Side-chain replacements in a minibinder against a ketosteroid isomerase-like protein

The target is a ketosteroid isomerase-like protein from Cytophagales.

Target sequence: MKQNLLLSFSVLLICFSSALAQKKTTAQQEVEKMVVLFFDALTEADMPKLRQTCTDDFLLLEDGEVWNLDTLQAKLAGGRPADFKRVNSFDFFRTDVRGDVAWLAYENTAVITRGQRERTIRWLESAVLEKTKRGWRLRVLHSTVIRDKP

Starting binder sequence: DDEDEDPELLYEKVLMGINYLEHLLERVDEGTPEGRRRARRYRRVLRRFRRYRDDPDGLIAEAREALREYRRLD

Backbone model:
Amino acid sequence: MKQNLLLSFSVLLICFSSALAQKKTTAQQEVEKMVVLFFDALTEADMPKLRQTCTDDFLLLEDGEVWNLDTLQAKLAGGRPADFKRVNSFDFFRTDVRGDVAWLAYENTAVITRGQRERTIRWLESAVLEKTKRGWRLRVLHSTVIRDKP
Amino acid sequence: DDEDEDPELLYEKVLMGINYLEHLLERVDEGTPEGRRRARRYRRVLRRFRRYRDDPDGLIAEAREALREYRRLD
Repeated sequence: MKQNLLLSFSVLLICFSSALAQKKTTAQQEVEKMVVLFFDALTEADMPKLRQTCTDDFLLLEDGEVWNLDTLQAKLAGGRPADFKRVNSFDFFRTDVRGDVAWLAYENTAVITRGQRERTIRWLESAVLEKTKRGWRLRVLHSTVIRDKP
Repeated sequence: DDEDEDPELLYEKVLMGINYLEHLLERVDEGTPEGRRRARRYRRVLRRFRRYRDDPDGLIAEAREALREYRRLD
């Protein structure tokens, strides 16, 4: 009843927890981390850091436009306003890795602060990554803003 | 529709747009009539938004007005 039954319950709970809390592989963690690093660099307007997260032929698809890294660099010229802060958080719905290619789907939430103003903005995004000699790098990012109904 | 866009997102887009127009203005070939026309257009847009340089709420409002004008034409 007794010790064997208690051990059986514990093993079942551990098994259920393991089945429900499916662990991500190292590759899955690495590609998700690269998305986080990309947005950290974007927040800082740090182009060298941002280029390190991307392949040379990276494309960003946003708001009906297609930007390469040179376009993005021009758009971020001059940095961020002094009172700008952005904190991104991510809900990864899917992180698929097959060989040297990965594709992700996730919700990206940003809390943007400018002085006393604070706004929350959300996007649905997808990303394609490629494993290069330097490790995983973003090759395509597509972003669509989530518009809340009033 | 443009009234639905979050003000902070619009502010970021306008700042990025200003930076990009300055970049284009640096590269435009003013030795051709087409290049001079483009340069005049870029300068006009930059002048419109520069008056709100220290007024983020004014910049956002002006950007919304510009979007409304654009949508009325197209």

Every structure and binding outcome here is a computed prediction, and none comes from measurement.

The reference is the best design so far, initially the starting binder. Pick the word for the E8L/M16F mutant's predicted binding against it: stronger or weaker?

Result: Much weaker. In the binder's first helix, Glu8 forms a salt bridge with target Arg114 and rests on Arg119, while Met16 lies against target Lys75. The mutant gives up that charge pairing and adds a rigid ring, and it has no reliable bound pose. Neither replacement is kept.

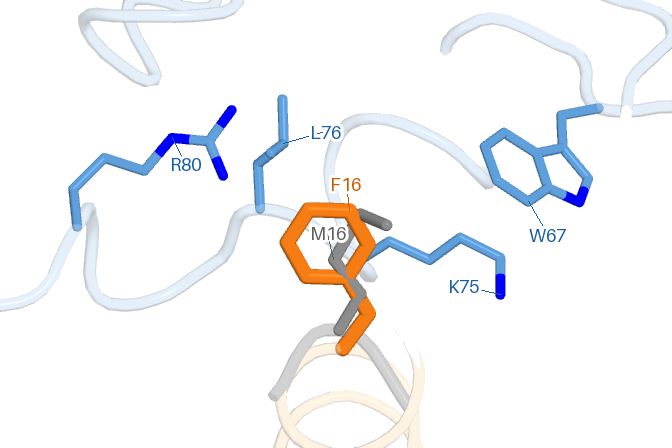
M16F overlaid on the reference pose near target Trp67, Lys75, Leu76 and Arg80, with the old side chain gray, the new one orange and target residues blue. The close-ups each come from a single predicted structure, whose polar contacts are dashed; a bond that most other predictions lack is treated as absent in the text.

Does M16F alone do anything to predicted binding?

Result: Yes, it weakens it greatly. Even with binder Glu8 intact, the complex cannot be modelled with confidence. In this reference, a phenyl ring may fit beside target Lys75 less easily than flexible methionine.

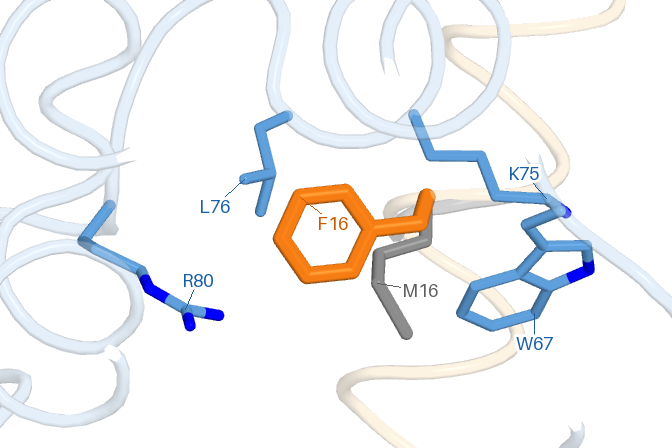
M16F overlaid on the reference pose near target Trp67, Lys75, Leu76 and Arg80.

Answer with up, down or flat: how does E8D affect predicted binding?

Result: Down. Aspartate keeps the charge but is one carbon shorter, so it may struggle to reach target Arg114 and offers less surface to Arg119. Its placement is uncertain, and Glu8 stays.

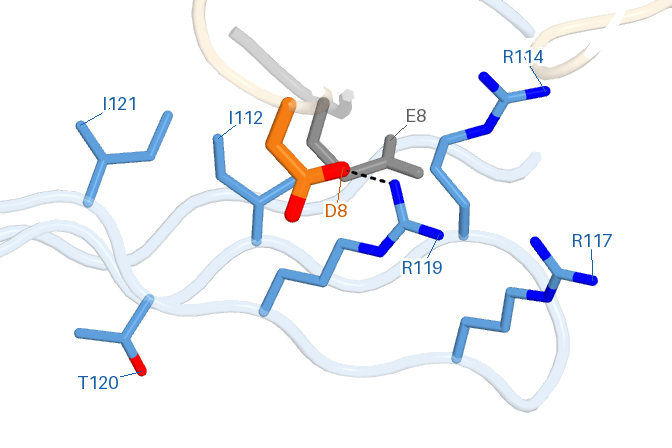
E8D with target Ile112, Arg114, Arg117 and Arg119.

Is the D6R/E8K mutant predicted to bind more strongly or more weakly?

Result: Far more weakly, with no dependable pose. Binder Asp6 lies against target Ile121, and Glu8 pairs with target Arg114. Making both positive probably brings repulsion from this arginine-rich part of the target.

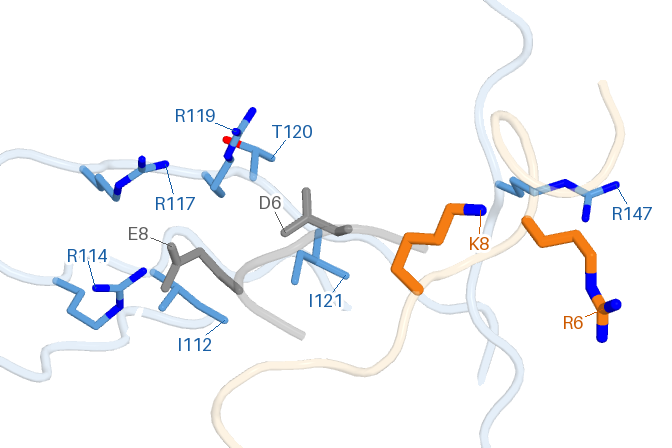
D6R/E8K overlaid on the reference pose near target Arg114, Arg119, Ile121 and Arg147.

Does P7D change predicted binding at all?

Result: Yes, it strengthens it. Pro7, near the start of the first helix, touches target Arg119, whereas Asp7 holds no lasting contact, so the contacts do not explain the gain. Extra negative charge near the target's arginines may help. This mutant becomes the reference.

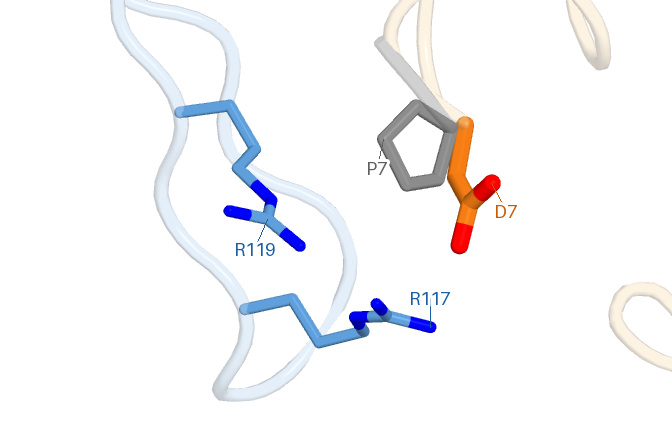
P7D with target Arg117 and Arg119.

Up, down or flat: where does E8L/M16F/G58Y take predicted binding?

Result: Sharply up. Leu8 trades the salt bridge for broad packing against target Ile112, Thr113, Arg114, Arg117, Glu118 and Arg119; the carbon stems of charged residues can make good partners for leucine. Phe16 keeps methionine's contact with target Lys75 and also reaches Trp67, Leu76 and Arg80. Loop position 58 has no persistent target contact as either glycine or tyrosine.

Elsewhere, binder Asp7 gains a salt bridge to target Arg119, Leu9 meets target Ile121, and Tyr11 meets target Phe84. Since E8L/M16F fares badly in the starting binder, its success here seems to depend on Asp7, Tyr58 or both. All three replacements enter the reference.

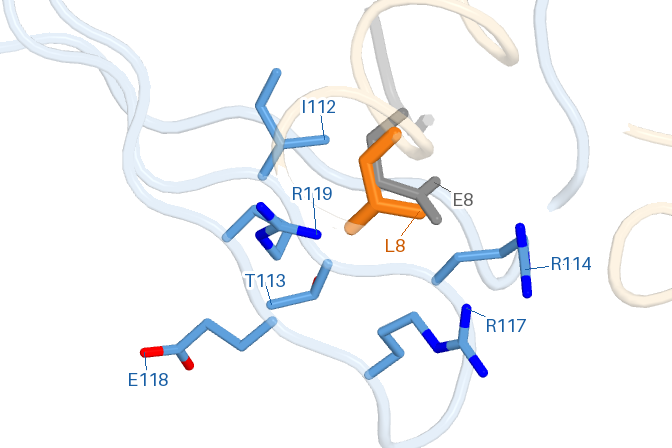
E8L with target Ile112, Thr113, Arg114, Arg117, Glu118 and Arg119.

Choose stronger or weaker for the predicted binding of E5N/D6S/Y70W.

Result: Much weaker, and the bound arrangement is uncertain. Binder Glu5 has no regular partner and Asp6 only grazes target Arg119, but Tyr70, in the third helix, hydrogen-bonds to target Lys75. Losing its hydroxyl could matter, as could losing two negative charges. The reference stands.

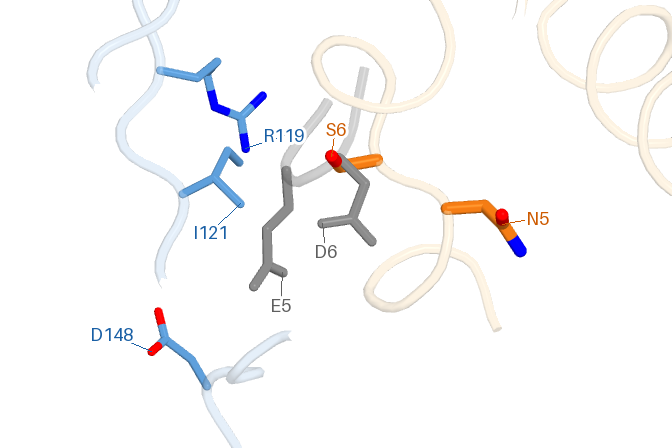
E5N and D6S overlaid on the reference pose near target Arg119, Ile121 and Asp148.

Does L15I make any difference to predicted binding?

Result: Yes, it weakens it greatly. Leu15 rests on target Pro81, and isoleucine, branched closer to the backbone, loses that contact. Binder Tyr11 and Glu12 also leave target Phe84, and Asn19 leaves target Gly78. New hydrogen bonds from Tyr11 to target Arg114 and from Asn19 to the backbone of target Ala77 apparently fail to compensate in this reference.

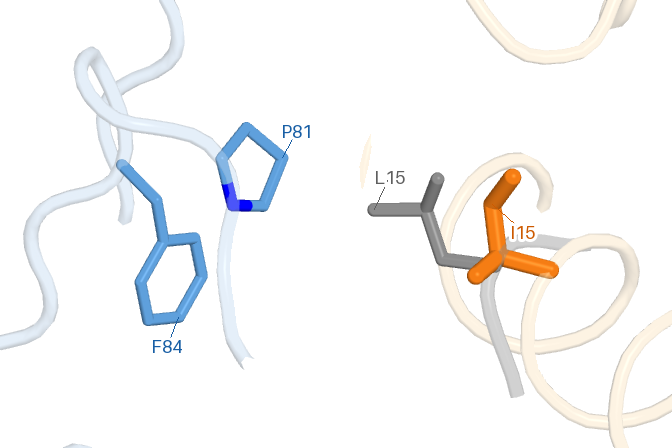
L15I with target Pro81 and Phe84.

Does predicted binding go up, go down or stay flat with E22N/Y52I?

Result: Up. Position 22 makes no sustained target contact before or after, and Ile52, in the second helix, only brushes target Arg114 where tyrosine had no partner. The benefit therefore looks indirect. Binder Asp6 gains a salt bridge to target Arg147, while Arg53 settles on target Pro81 and forms a backbone hydrogen bond with Arg114. Binder Pro56 and Asp57 lose their contacts with that arginine. Both replacements are carried forward.

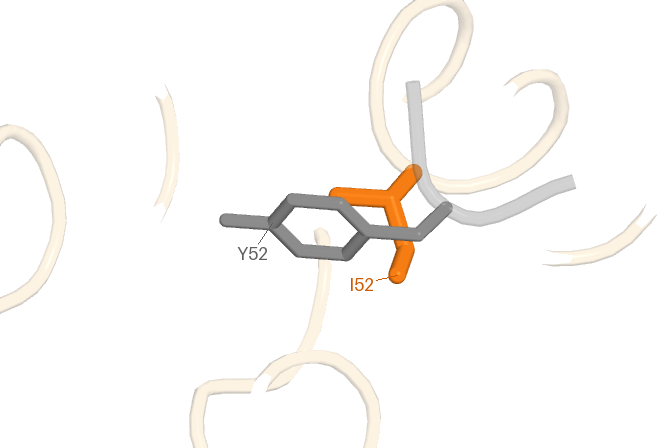
Y52I, with no target residue close enough to be drawn.

Which word fits the predicted binding of F16Q/Y20F/P56I: stronger or weaker?

Result: Weaker, by a wide margin, with no convincing pose. Polar glutamine replaces the ring lying against target Trp67, Lys75 and Leu76, a plausible cause. However, binder Tyr20, which contacts target Ala74 and Lys75, also loses its hydroxyl, and replacing Pro56 may disturb the loop's backbone hydrogen bond to target Arg117.

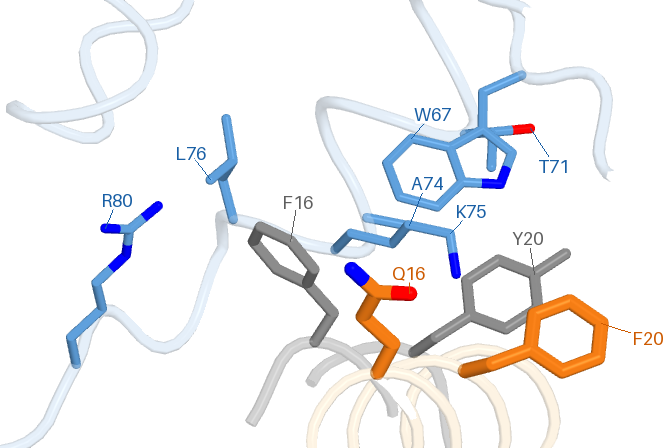
F16Q and Y20F overlaid on the reference pose near target Trp67, Ala74, Lys75 and Leu76.

Does N19Y/Y20M have any effect on predicted binding?

Result: Yes, it weakens it severely. Binder Asn19 hydrogen-bonds to the backbone of target Lys75 and Gly79, a job for which tyrosine is probably too bulky. Methionine also removes the neighbouring ring from target Ala74 and Lys75. No reliable pose emerges, and either replacement could be responsible.

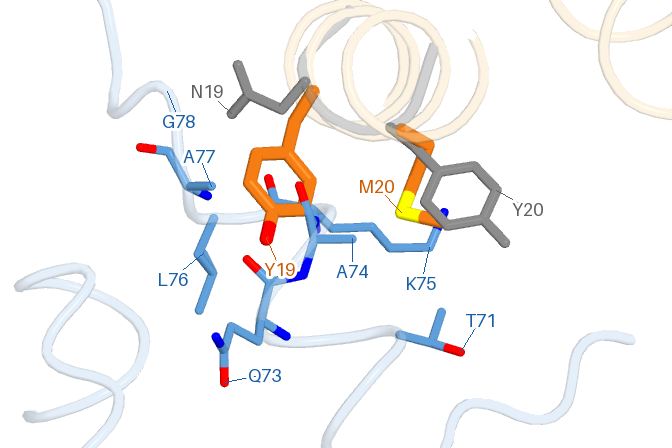
N19Y/Y20M overlaid on the reference pose near target Ala74, Lys75, Ala77 and Gly78.

Answer up, down or flat: what does E12D do to predicted binding?

Result: Far down, leaving the pose in doubt. Binder Glu12 forms salt bridges with target Arg80 and Arg86 and leans on Phe84. Aspartate has the same charge, so the loss suggests that glutamate's reach is needed too.

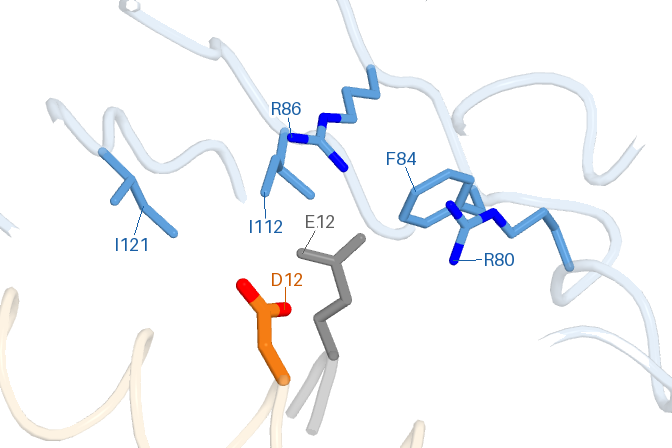
E12D with target Arg80, Phe84 and Arg86.

Should L8Q/Y11A/L15F be expected to bind more strongly or more weakly?

Result: Much more weakly, with no trustworthy placement. Glutamine puts a polar group where Leu8 nestles between target Ile112 and Arg119. Alanine strips away the ring that meets target Phe84 and Arg114, and phenylalanine may crowd Leu15's site on target Pro81 and Phe84. Their separate costs are unknown.

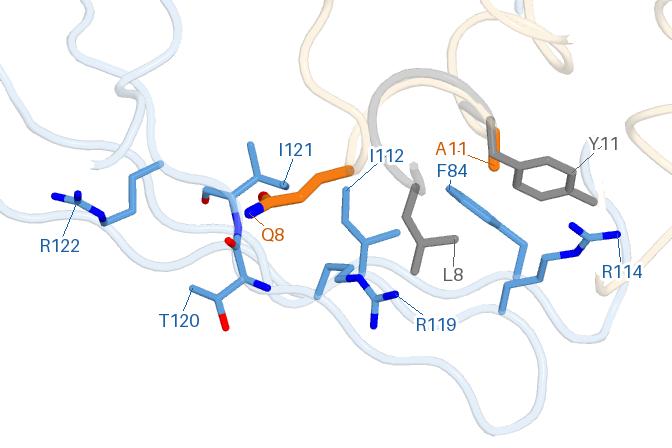
L8Q and Y11A overlaid on the reference pose near target Phe84, Ile112, Arg114 and Arg119.

Does L15I/Y58F do anything to predicted binding?

Result: Not really, it is about neutral. Ile15 keeps target Pro81 but loses Phe84, and Phe58 skims target Arg114 where tyrosine skimmed both Arg114 and Arg117. Binder Tyr11 gains contact with target Pro81 as Arg53 loses it, and Phe16 picks up target Arg80. The earlier cost of L15I thus seems to depend on its surroundings, which now include Asn22, Ile52 and Phe58. The reference is unchanged.

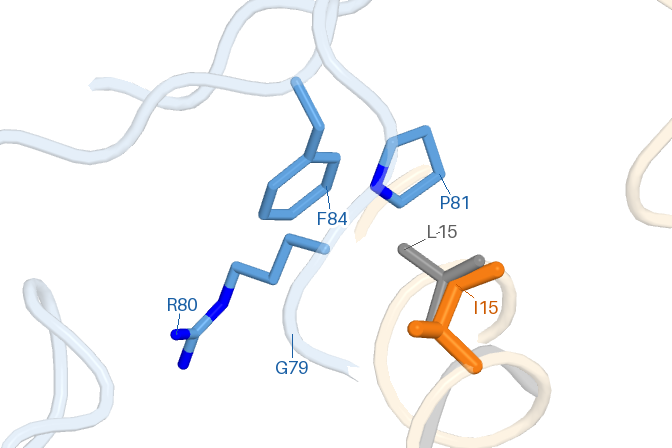
L15I with target Gly79, Arg80, Pro81 and Phe84.

Up, down or flat: how does predicted binding respond to L8Q/L15A/Y20I?

Result: Steeply down, and the complex is not confidently modelled. Position 8 again turns polar, Ala15 is probably too short for target Pro81 and Phe84, and Ile20 lacks the flat ring lying on target Ala74 and Lys75. Packing likely suffers along the first helix.

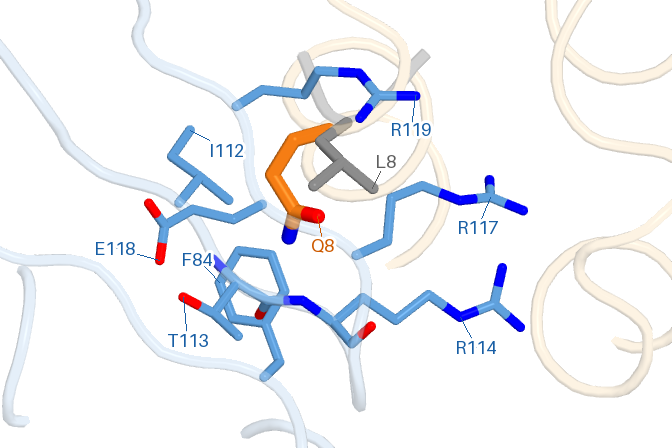
L8Q overlaid on the reference pose near target Ile112, Arg114, Arg117 and Arg119.

Pick the word for the predicted binding of D7S/Y58D: stronger or weaker?

Result: Much weaker. Binder Asp7 forms salt bridges with target Arg117 and Arg119, which uncharged serine cannot do. Neither Ser7 nor Asp58 holds a target contact. Binder Asn19 also loses its bond to target Gly79, and Arg53 lets go of target Pro81 and Arg114, although Pro56 regains Arg114. Moving the negative charge to the loop appears to be no substitute, though losing the tyrosine may also contribute.

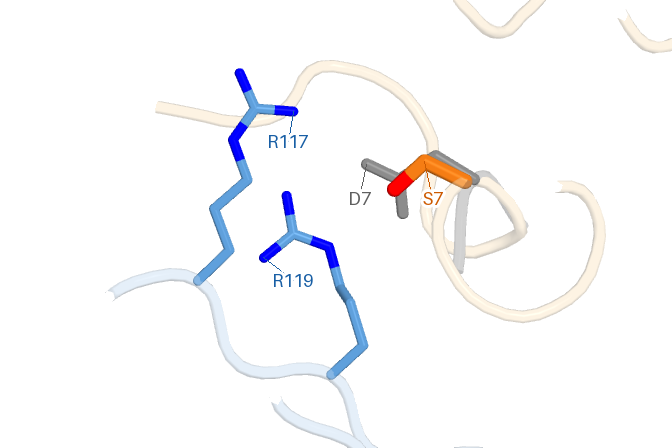
D7S with target Arg117 and Arg119.

Does D6Y/E12R/R53K alter predicted binding at all?

Result: Yes, it weakens it greatly, and no clear pose remains. Tyrosine cannot keep Asp6's salt bridge to target Arg147, and Arg12 puts positive charge where target Arg80 and Arg86 would likely repel it. Lysine keeps Arg53's charge but may sit differently on target Pro81.

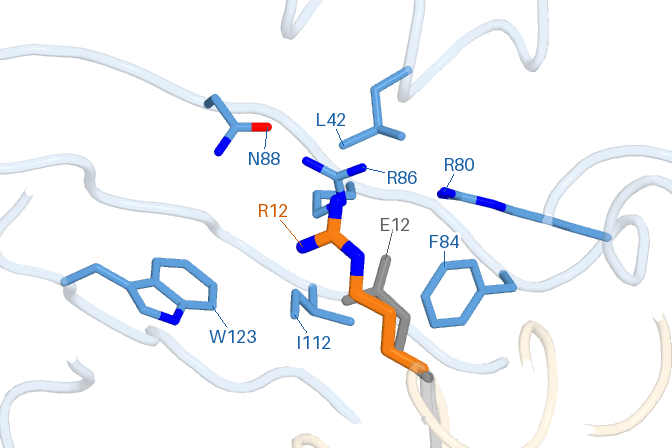
E12R overlaid on the reference pose near target Arg80, Phe84 and Arg86.

Answer with up, down or flat: how does N19S affect predicted binding?

Result: Far down, with an uncertain pose. Serine can form hydrogen bonds, but it is probably too short to span the backbone of target Lys75 and Gly79 as asparagine does. With tyrosine also faring badly in its paired mutant, this site appears to need a particular size as well as polarity.

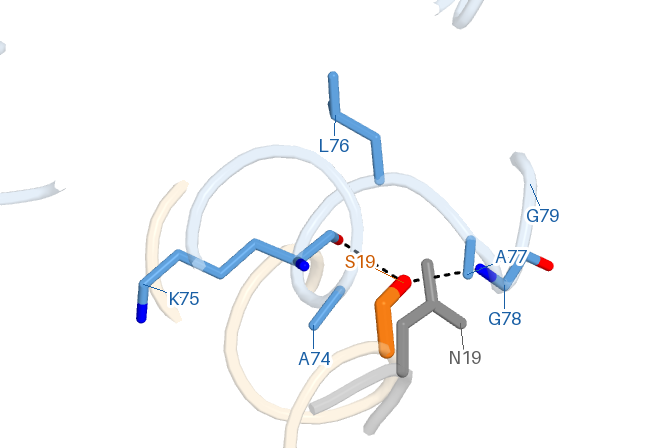
N19S with target Lys75, Ala77, Gly78 and Gly79.

The best design overall carries P7D/E8L/M16F/E22N/Y52I/G58Y. It is predicted to bind far better than the starting binder, with a confidently modelled interface.

Final binder sequence: DDEDEDDLLLYEKVLFGINYLNHLLERVDEGTPEGRRRARRYRRVLRRFRRIRDDPDYLIAEAREALREYRRLD

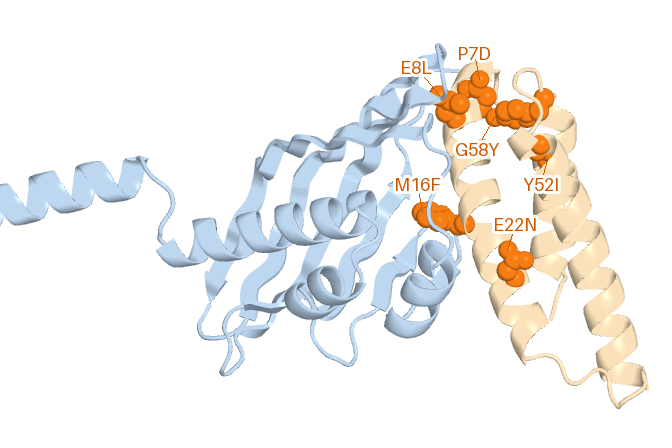
The whole final complex, with the target pale blue, the binder pale orange and side chains that differ from the start as orange spheres.

The predictions favor a first helix that meets the target's arginines with acidic side chains: Asp6 for target Arg147, Asp7 for Arg117 and Arg119, and the longer Glu12 for Arg80 and Arg86. Among these, they favor nonpolar packing from Leu8 on the target stretch from Ile112 to Arg119, Tyr11 and Leu15 around target Phe84 and Pro81, and Phe16 against target Trp67, Lys75 and Leu76. Leu8 and Phe16 pay off only in company, here with Asp7 and Tyr58. Further along, Asn19 supplies an amide for the target backbone, and Tyr20 a ring for target Ala74 and Lys75. Binder Arg53, the loop after it, Tyr70 and Arg71 add support, the last pairing with target Asp63 and Glu65.

The predictions argue against positive charge facing the target's arginines and against shortening Glu12 or Asn19. Mutants with several replacements also warn, less directly, against polar residues at binder positions 8 and 16 and against trimming positions 11 and 15 to alanine.